# Substitutions in an antibody Fv against Lipoprotein

The target is Lipoprotein: MRPFLLAALAALALAGCQKSTETAITRTTANGVDTLYSKRTVVDGVARFECMASRSGQCHYLLLDPACRPDAACAKAPIRSFALAVGTTQEFRDLPKGFAQCVSEDRKEQCHRE

The starting Fv, numbered sequentially along its heavy (HC) and light (LC) chains: VH: QVQLVQSGAEVKKPGSSVKVSCKASGGTFRYYYDSWVRQAPGQGLEWMGWIYPPFGTTHYAQKFQGRVTITADESTSTAYMELSSLRSEDTAVYYCARLQRNGMYWGQGTLVTVSS VL: DIQMTQSPSSLSASVGDRVTITCRASQGILSVLNWYQQKPGKAPKLLIYDASSLKSGVPSRFSGSGSGTDFTLTISSLQPEDFATYYCQQLDDKSFTFGQGTKVEIK

Backbone model:
Amino acid sequence: MRPFLLAALAALALAGCQKSTETAITRTTANGVDTLYSKRTVVDGVARFECMASRSGQCHYLLLDPACRPDAACAKAPIRSFALAVGTTQEFRDLPKGFAQCVSEDRKEQCHRE
Amino acid sequence: QVQLVQSGAEVKKPGSSVKVSCKASGGTFRYYYDSWVRQAPGQGLEWMGWIYPPFGTTHYAQKFQGRVTITADESTSTAYMELSSLRSEDTAVYYCARLQRNGMYWGQGTLVTVSS
Amino acid sequence: DIQMTQSPSSLSASVGDRVTITCRASQGILSVLNWYQQKPGKAPKLLIYDASSLKSGVPSRFSGSGSGTDFTLTISSLQPEDFATYYCQQLDDKSFTFGQGTKVEIK
């Protein structure tokens, strides 16, 4: 067995084990209590959303095309709209790299304020 | 892990009310739901409602709307479920169940028997 | 409220069999779905959360899969202690509804 083939397999295994990890936290607090608390982790293209607190009992999500900014109007429709009960999680494997988001206590049609 | 201990069995007459308690201890977490779930003899699990104690918000199954009240006292780590206008078909084991951090933790159940 | 329909209502199987229980939601849901085991006279026990995540301490012969409307609990090699009733529960909306249950009997 050639050393080059073993090194190539090891390099591919290391590349497959190297993780691209992004973490985003949305947290708002009033009177010492979290009114909204959500954590998103993206590891190797798998986005995991965790709702840890919300005044409504749900975290509401809008996921946006990478070309959109959450603080501005965008011609493109949200790629996903969903809610999570506090204490639950959801994974998605099909989101475009660099997607934007907003998280809110209640369902919204858009991230930006009008 | 969090442990939930419920109040003891009760025998009630039709038309009366019952209030079941559920005390949490151990691995508690600040943000959680306490659900109440009942099971009539030989039947499946039936979700009745929940409370989200940090804000005192509640949500009830439509079937129980108007008859069930779920409350919590965070200072004693205790949730309560009160069911009014009892009927014989309310005879069941009543469970509390806590949702916290992807876990669902159950009390031991409380048998409520409604008979004339 | 989202209704959950389990199938079959009951089944009999031999030790070592692969057992599959399905749960169908009345509308598309996220994968926020739990599976429980309940033995007679006992409280339910969480097996699977988030459709496919195995709860710590649960044997690896239990697995969950599915998304949208169709979810599956699988026991890869049925054991005598797996005699129980199994329930799914959705947590996708505010009403945390259960399926009607599947009774598994060991022959």

All structures and binding outcomes here are computational predictions, and none has been measured.

## The heavy-chain loops and the light-chain contact at Gln90

The first mutant changes HC Arg101 to Gln in CDR-H3, where the arginine only grazes target Gly87. With this substitution, the target is predicted to find the antibody a far looser partner. No reliable complex emerges, and so slight a contact does not explain the loss. The starting design remains the parent, the best design so far.

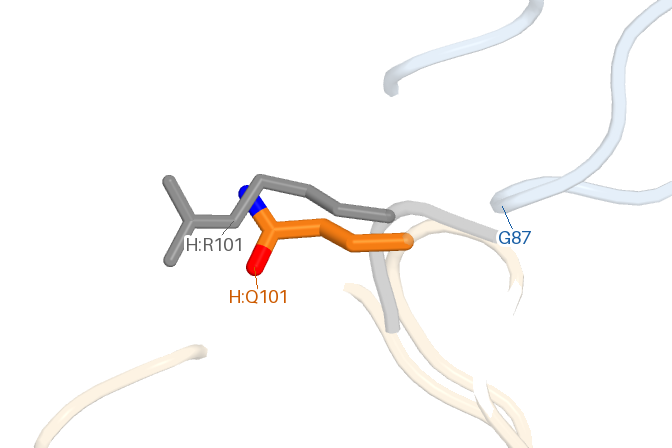
HC Arg101 (gray) to Gln (orange), beside target Gly87 (blue). Here and below, any dashes link polar atoms that lie close in one sampled model; the description keeps to bonds found in a majority of the models.

Next, HC Phe55 to Gln comes with LC Ser31 to Gln. The CDR-H2 phenylalanine lies against target Val33, Thr35 and Arg55, while the CDR-L1 serine hydrogen-bonds through its backbone to target Gln90. Put simply, the pair is predicted to stick more tightly, and this mutant becomes the parent.

HC Gln55 bonds to the backbone of target Arg55 and touches Ser56, and LC Gln31 adds a side-chain bond to target Gln90. Elsewhere, HC Leu99 gains contact with target Gly87, while HC Arg30 loses its bond to target Gly32. The new polar contacts may help, but neither substitution can be credited alone.

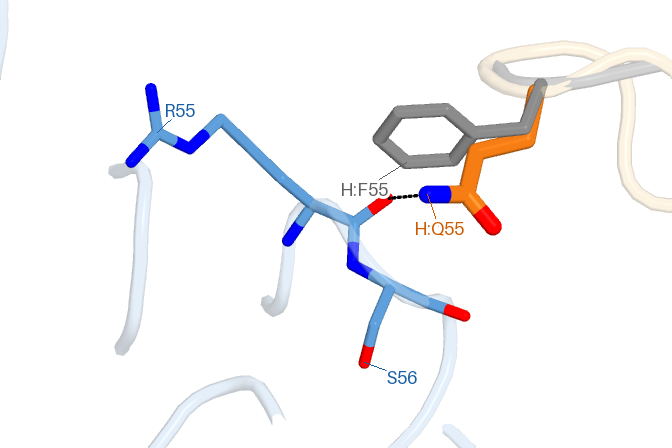
HC Phe55 to Gln near target Arg55 and Ser56, with the old binder laid onto the new pose.

HC Tyr52 to Ala removes a CDR-H2 side chain that bonds to the backbone of target Ser54 and covers Ser56 and Gly57. The computed outcome is a large loss of engagement, so the parent stands. The mutant has no convincing pose, probably because a methyl group cannot cover this target loop as a ring does.

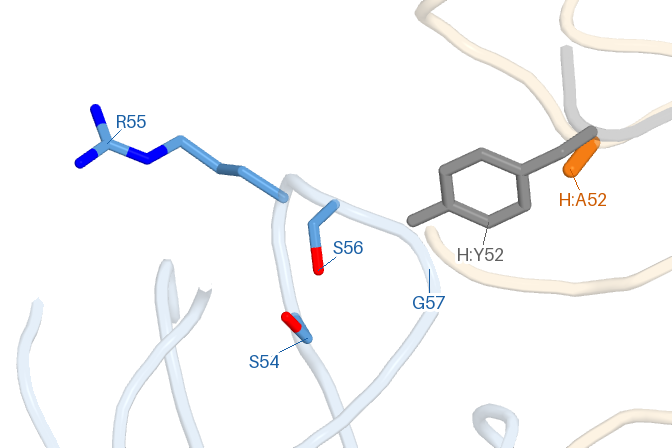
HC Tyr52 to Ala, laid onto the parent's pose beside target Ser54 through Gly57.

HC Leu99 to Tyr enlarges a CDR-H3 residue resting on target Gly87 and Thr88. The target is expected to find this a much looser partner, and leucine stays. The complex cannot be modelled with confidence; there may be too little room for a rigid ring so close to the target strand.

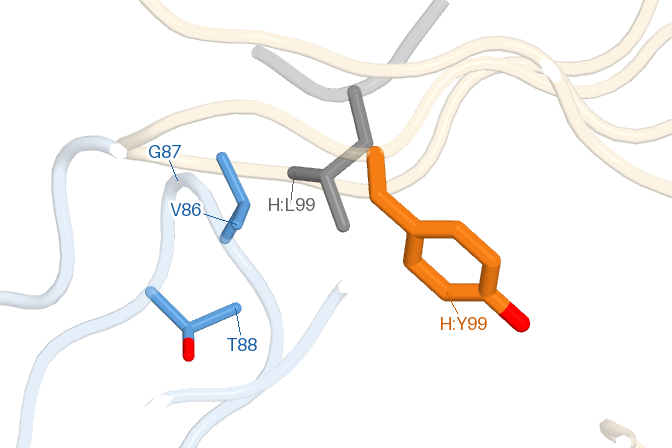
HC Leu99 to Tyr, with target Val86, Gly87 and Thr88.

## CDR-H1 and CDR-L2 against the target strands

HC Tyr31 to Lys replaces a CDR-H1 ring that lies across target Asp34, Ala53 and Ser54 and bonds to the Asp34 backbone. The mutant is predicted to stick far less tightly and is dropped. It yields no dependable pose, suggesting that a positive charge near the aspartate is poor compensation for aromatic packing.

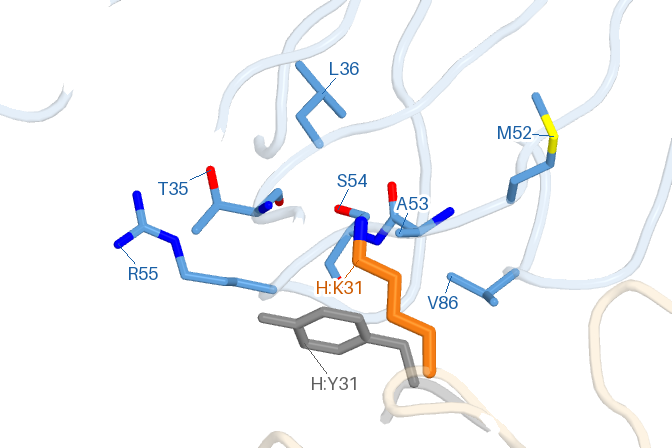
HC Tyr31 to Lys, laid onto the parent's pose near target Thr35, Met52, Ala53 and Ser54.

LC Asp50 to Leu alters CDR-L2, where the aspartate forms a salt bridge with target Arg48 and bonds to the backbone and side chain of target Thr89. Predicted engagement falls sharply, and the parent keeps its aspartate. No trustworthy complex results. Leucine has a similar branched shape but can neither pair with a charge nor accept side-chain hydrogen bonds, which likely accounts for the loss.

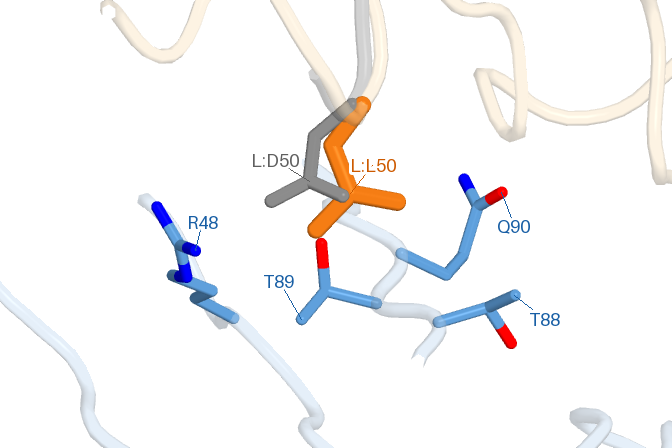
LC Asp50 to Leu, laid onto the parent's pose with target Arg48, Thr88, Thr89 and Gln90.

HC Tyr31 to Arg again replaces the ring over target Asp34, Ala53 and Ser54. The modelled antibody is a far looser partner, so tyrosine remains. Its placement is uncertain, as with lysine. Even a flat guanidinium group seems unable to stand in for an uncharged aromatic ring here.

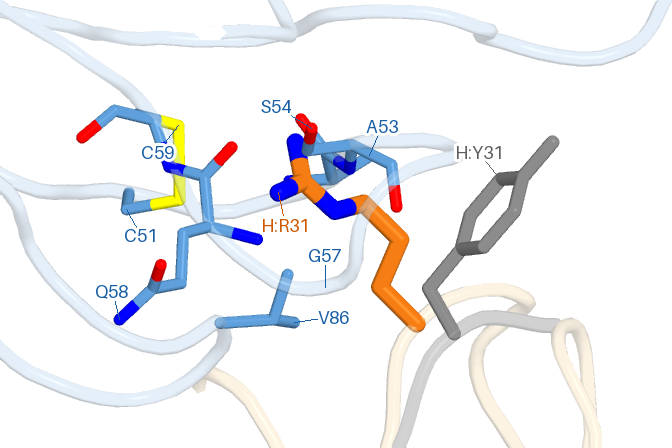
HC Tyr31 to Arg, laid onto the parent's pose near target Ala53, Ser54, Gly57 and Val86.

## The surface around target Gly57, Val86 and Gly87

HC Tyr33 to Leu changes a CDR-H1 residue that bonds to the backbone of target Gly57 and contacts Gly57 and Ala85. This makes the antibody stick more tightly in the prediction, and the mutant becomes the parent.

The leucine settles against target Val86, and its neighbours adjust. HC Tyr31 trades its bond to the target Asp34 backbone for one to the side chain, leaves Ser54, and reaches Tyr37 and Met52. HC Tyr52 loses its bond to target Ser54. A smaller nonpolar residue may let the loops seat better, even at the cost of hydrogen bonds.

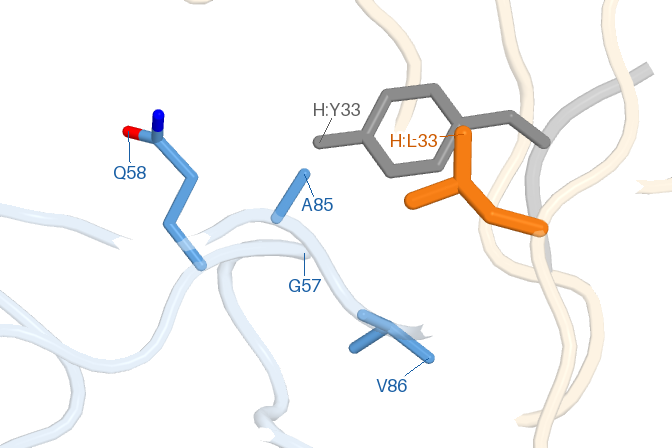
HC Tyr33 to Leu, with target Gly57, Gln58, Ala85 and Val86.

HC Tyr52 to Phe takes the hydroxyl from a ring now touching target Ser54, Arg55, Gly57 and Val86. The outcome is a loss in computed engagement, and tyrosine is retained. The phenylalanine contacts target Ala53, Ser54 and Val86. Some contacts appear elsewhere, but LC Gln31 loses its backbone bond to target Gln90. Although the hydroxyl makes no bond to the target in this parent, it may help position the ring.

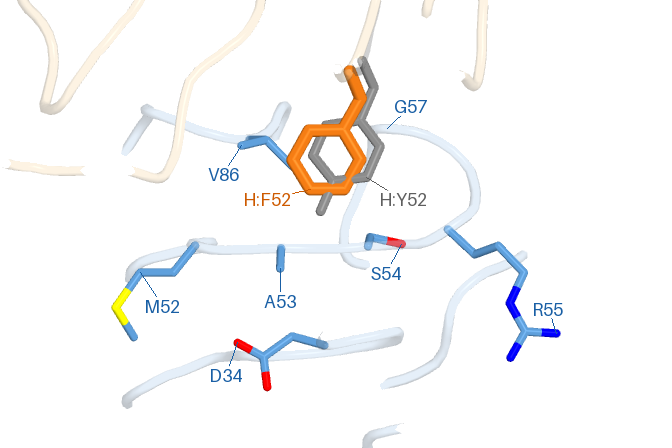
HC Tyr52 to Phe, among target Ala53, Ser54, Arg55, Gly57 and Val86.

HC Arg30 to Asn is combined with HC Leu99 to Thr. The CDR-H1 arginine sits near the like charge of target Arg27, and the leucine rests on target Gly87 and Thr88. The target is predicted to find this mutant a looser partner, so neither substitution is kept.

HC Asn30 makes no lasting contact, and HC Thr99 keeps target Gly87 but loses Thr88. Lost packing may outweigh both the relief of repulsion and new bonds from HC Asn102 and LC Val32, though the two substitutions cannot be separated.

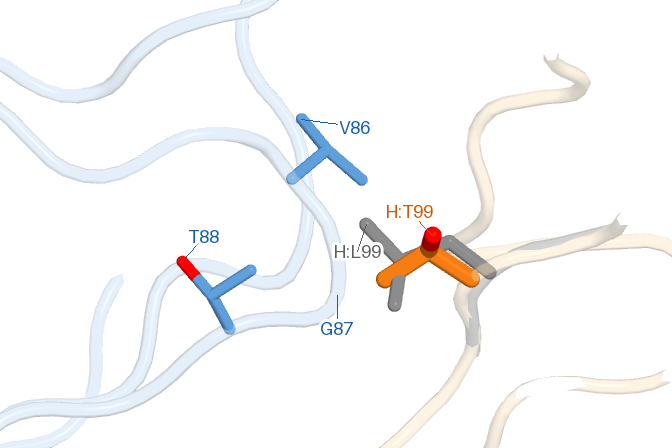
HC Leu99 to Thr, with target Val86, Gly87 and Thr88.

HC Tyr52 to Ile comes with LC Lys94 to Arg. The tyrosine spans target Ser54, Arg55, Gly57 and Val86, and the CDR-L3 lysine leans on target Gln58. Together the substitutions are expected to make the antibody stick less tightly, leaving the parent in place.

HC Ile52 reaches only target Gly57 and Val86, while LC Arg94 keeps target Gln58 and adds a bond to the Ser56 backbone. Reduced coverage of the loop would fit the other HC Tyr52 mutants, but the arginine's share is unknown.

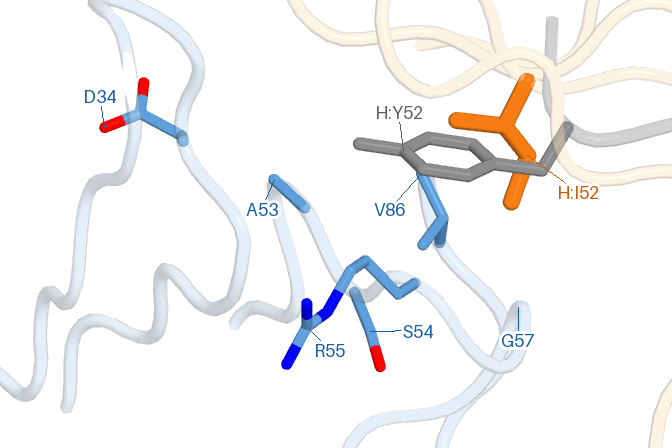
HC Tyr52 to Ile, near target Ser54, Arg55, Gly57 and Val86.

HC Arg101 to His replaces a side chain that now just brushes target Glu50 and Gly87. Predicted engagement is essentially unchanged, and the parent stands. The histidine hydrogen-bonds to target Glu50 without evident benefit. Arginine is therefore not essential in this parent, though the contacts leave unclear why glutamine fares so badly in the starting design.

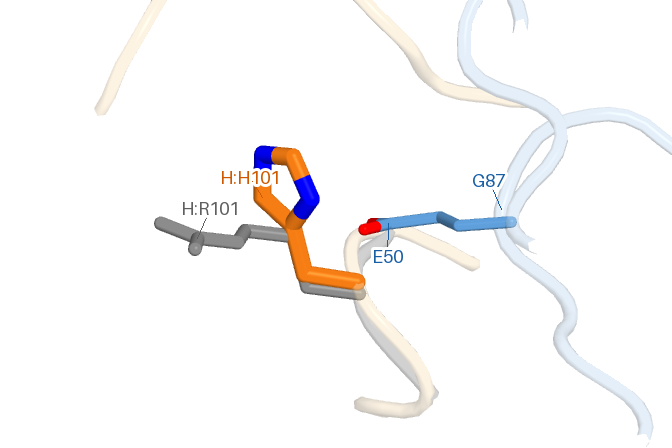
HC Arg101 to His, with target Glu50 and Gly87.

HC Arg30 to Asn is now paired with HC Leu33 to Gln, changing the arginine near target Arg27 and the leucine on target Val86. The prediction is a looser partner, and both are discarded. HC Asn30 again finds no stable contact, while HC Gln33 bonds to the target Val86 backbone. That bond may not repay the cost of burying an amide, but both mutants carrying HC Asn30 lose ground, so it could also be responsible.

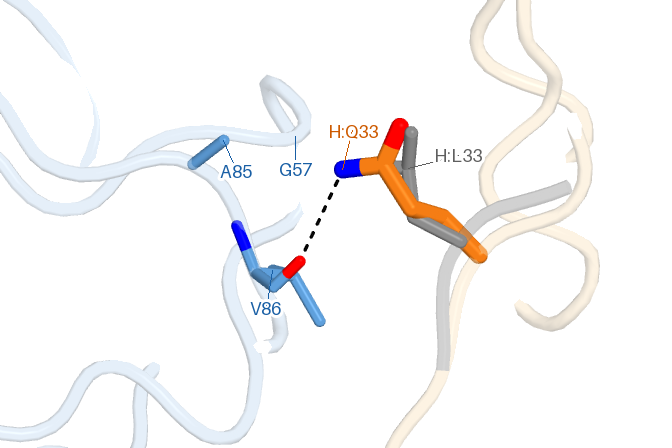
HC Leu33 to Gln, with target Gly57, Ala85 and Val86.

## The flanks of the target loop, Arg55 and Gln58

HC Gln55 to Phe restores the starting residue where the glutamine now touches only target Arg55. Put simply, the antibody is predicted to stick more tightly, and this mutant becomes the parent.

The ring again spans target Val33, Thr35 and Arg55, probably covering their nonpolar parts better. HC Tyr31 regains its bond to the target Asp34 backbone and leaves Tyr37 and Met52, while HC Leu33 loses contact with target Val86. The result hints that LC Gln31 drives the earlier paired gain, although the background has since changed.

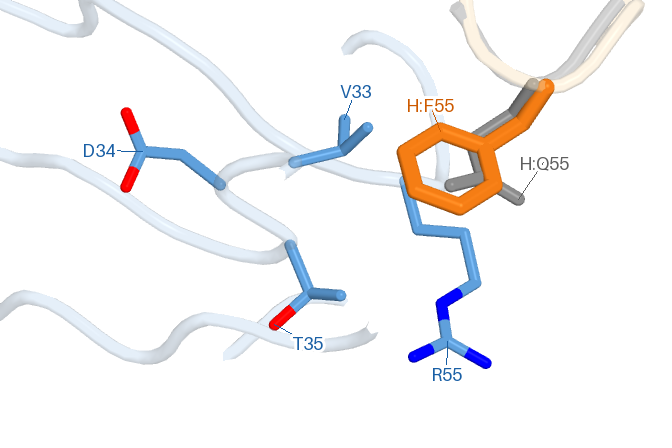
HC Gln55 to Phe, with target Val33, Asp34, Thr35 and Arg55.

LC Lys94 to Ala shortens the side chain lying against target Gln58. The computed outcome is about the same engagement, so the parent keeps lysine. Alanine scarcely reaches that glutamine, suggesting that the contact contributes little.

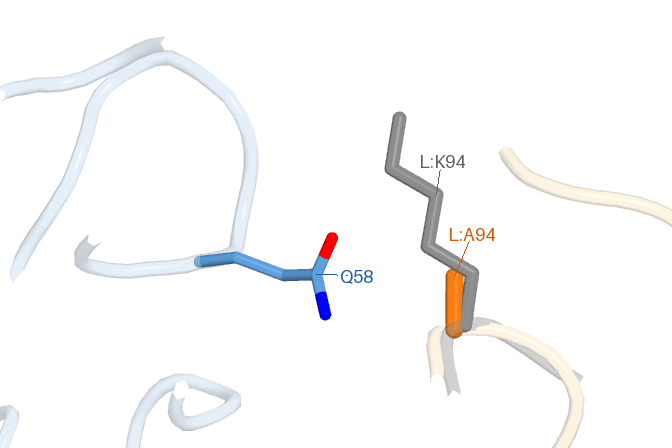
LC Lys94 to Ala, beside target Gln58.

## The whole interface

The best design overall is: VH: QVQLVQSGAEVKKPGSSVKVSCKASGGTFRYYLDSWVRQAPGQGLEWMGWIYPPFGTTHYAQKFQGRVTITADESTSTAYMELSSLRSEDTAVYYCARLQRNGMYWGQGTLVTVSS VL: DIQMTQSPSSLSASVGDRVTITCRASQGILQVLNWYQQKPGKAPKLLIYDASSLKSGVPSRFSGSGSGTDFTLTISSLQPEDFATYYCQQLDDKSFTFGQGTKVEIK

It differs from the start by HC Tyr33 to Leu and LC Ser31 to Gln. Its interface is confidently modelled, and its predicted binding is far better than that of the starting design.

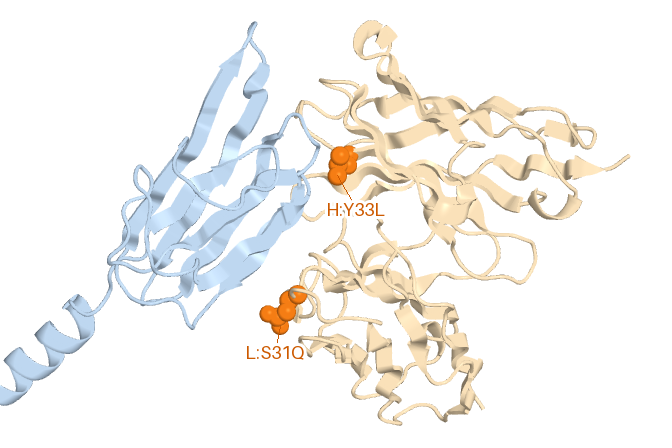
The final complex, with the target pale blue, the binder pale orange and the side chains that differ from the start as orange spheres.

The predictions favor aromatic side chains over target Val33 to Thr35 and Ala53 to Gly57: tyrosine at HC 31 and HC 52, and phenylalanine at HC 55. They prefer leucine to tyrosine at HC 33, perhaps for fit rather than any direct contact, and also at HC 99, against target Thr88.

Along target Gly87 to Gln90, the favored design supplies polar partners. HC Asn102 bonds to target Gly87 and Thr89, LC Asp50 to Thr89, and the LC Gln31 backbone to Gln90. Nonpolar contacts flank these, though no mutant tests them: LC Leu30 on target Phe82 and Phe92, LC Val32 on Thr88, and LC Phe96 on Ala85.

Histidine at HC 101 and alanine at LC 94 appear tolerated. The predictions argue against positive residues at HC 31, trimming HC Tyr52, a bulky ring at HC 99, glutamine at HC 101 and a hydrophobic replacement for LC Asp50. An added hydrogen bond alone is no reliable sign of better predicted binding to this target.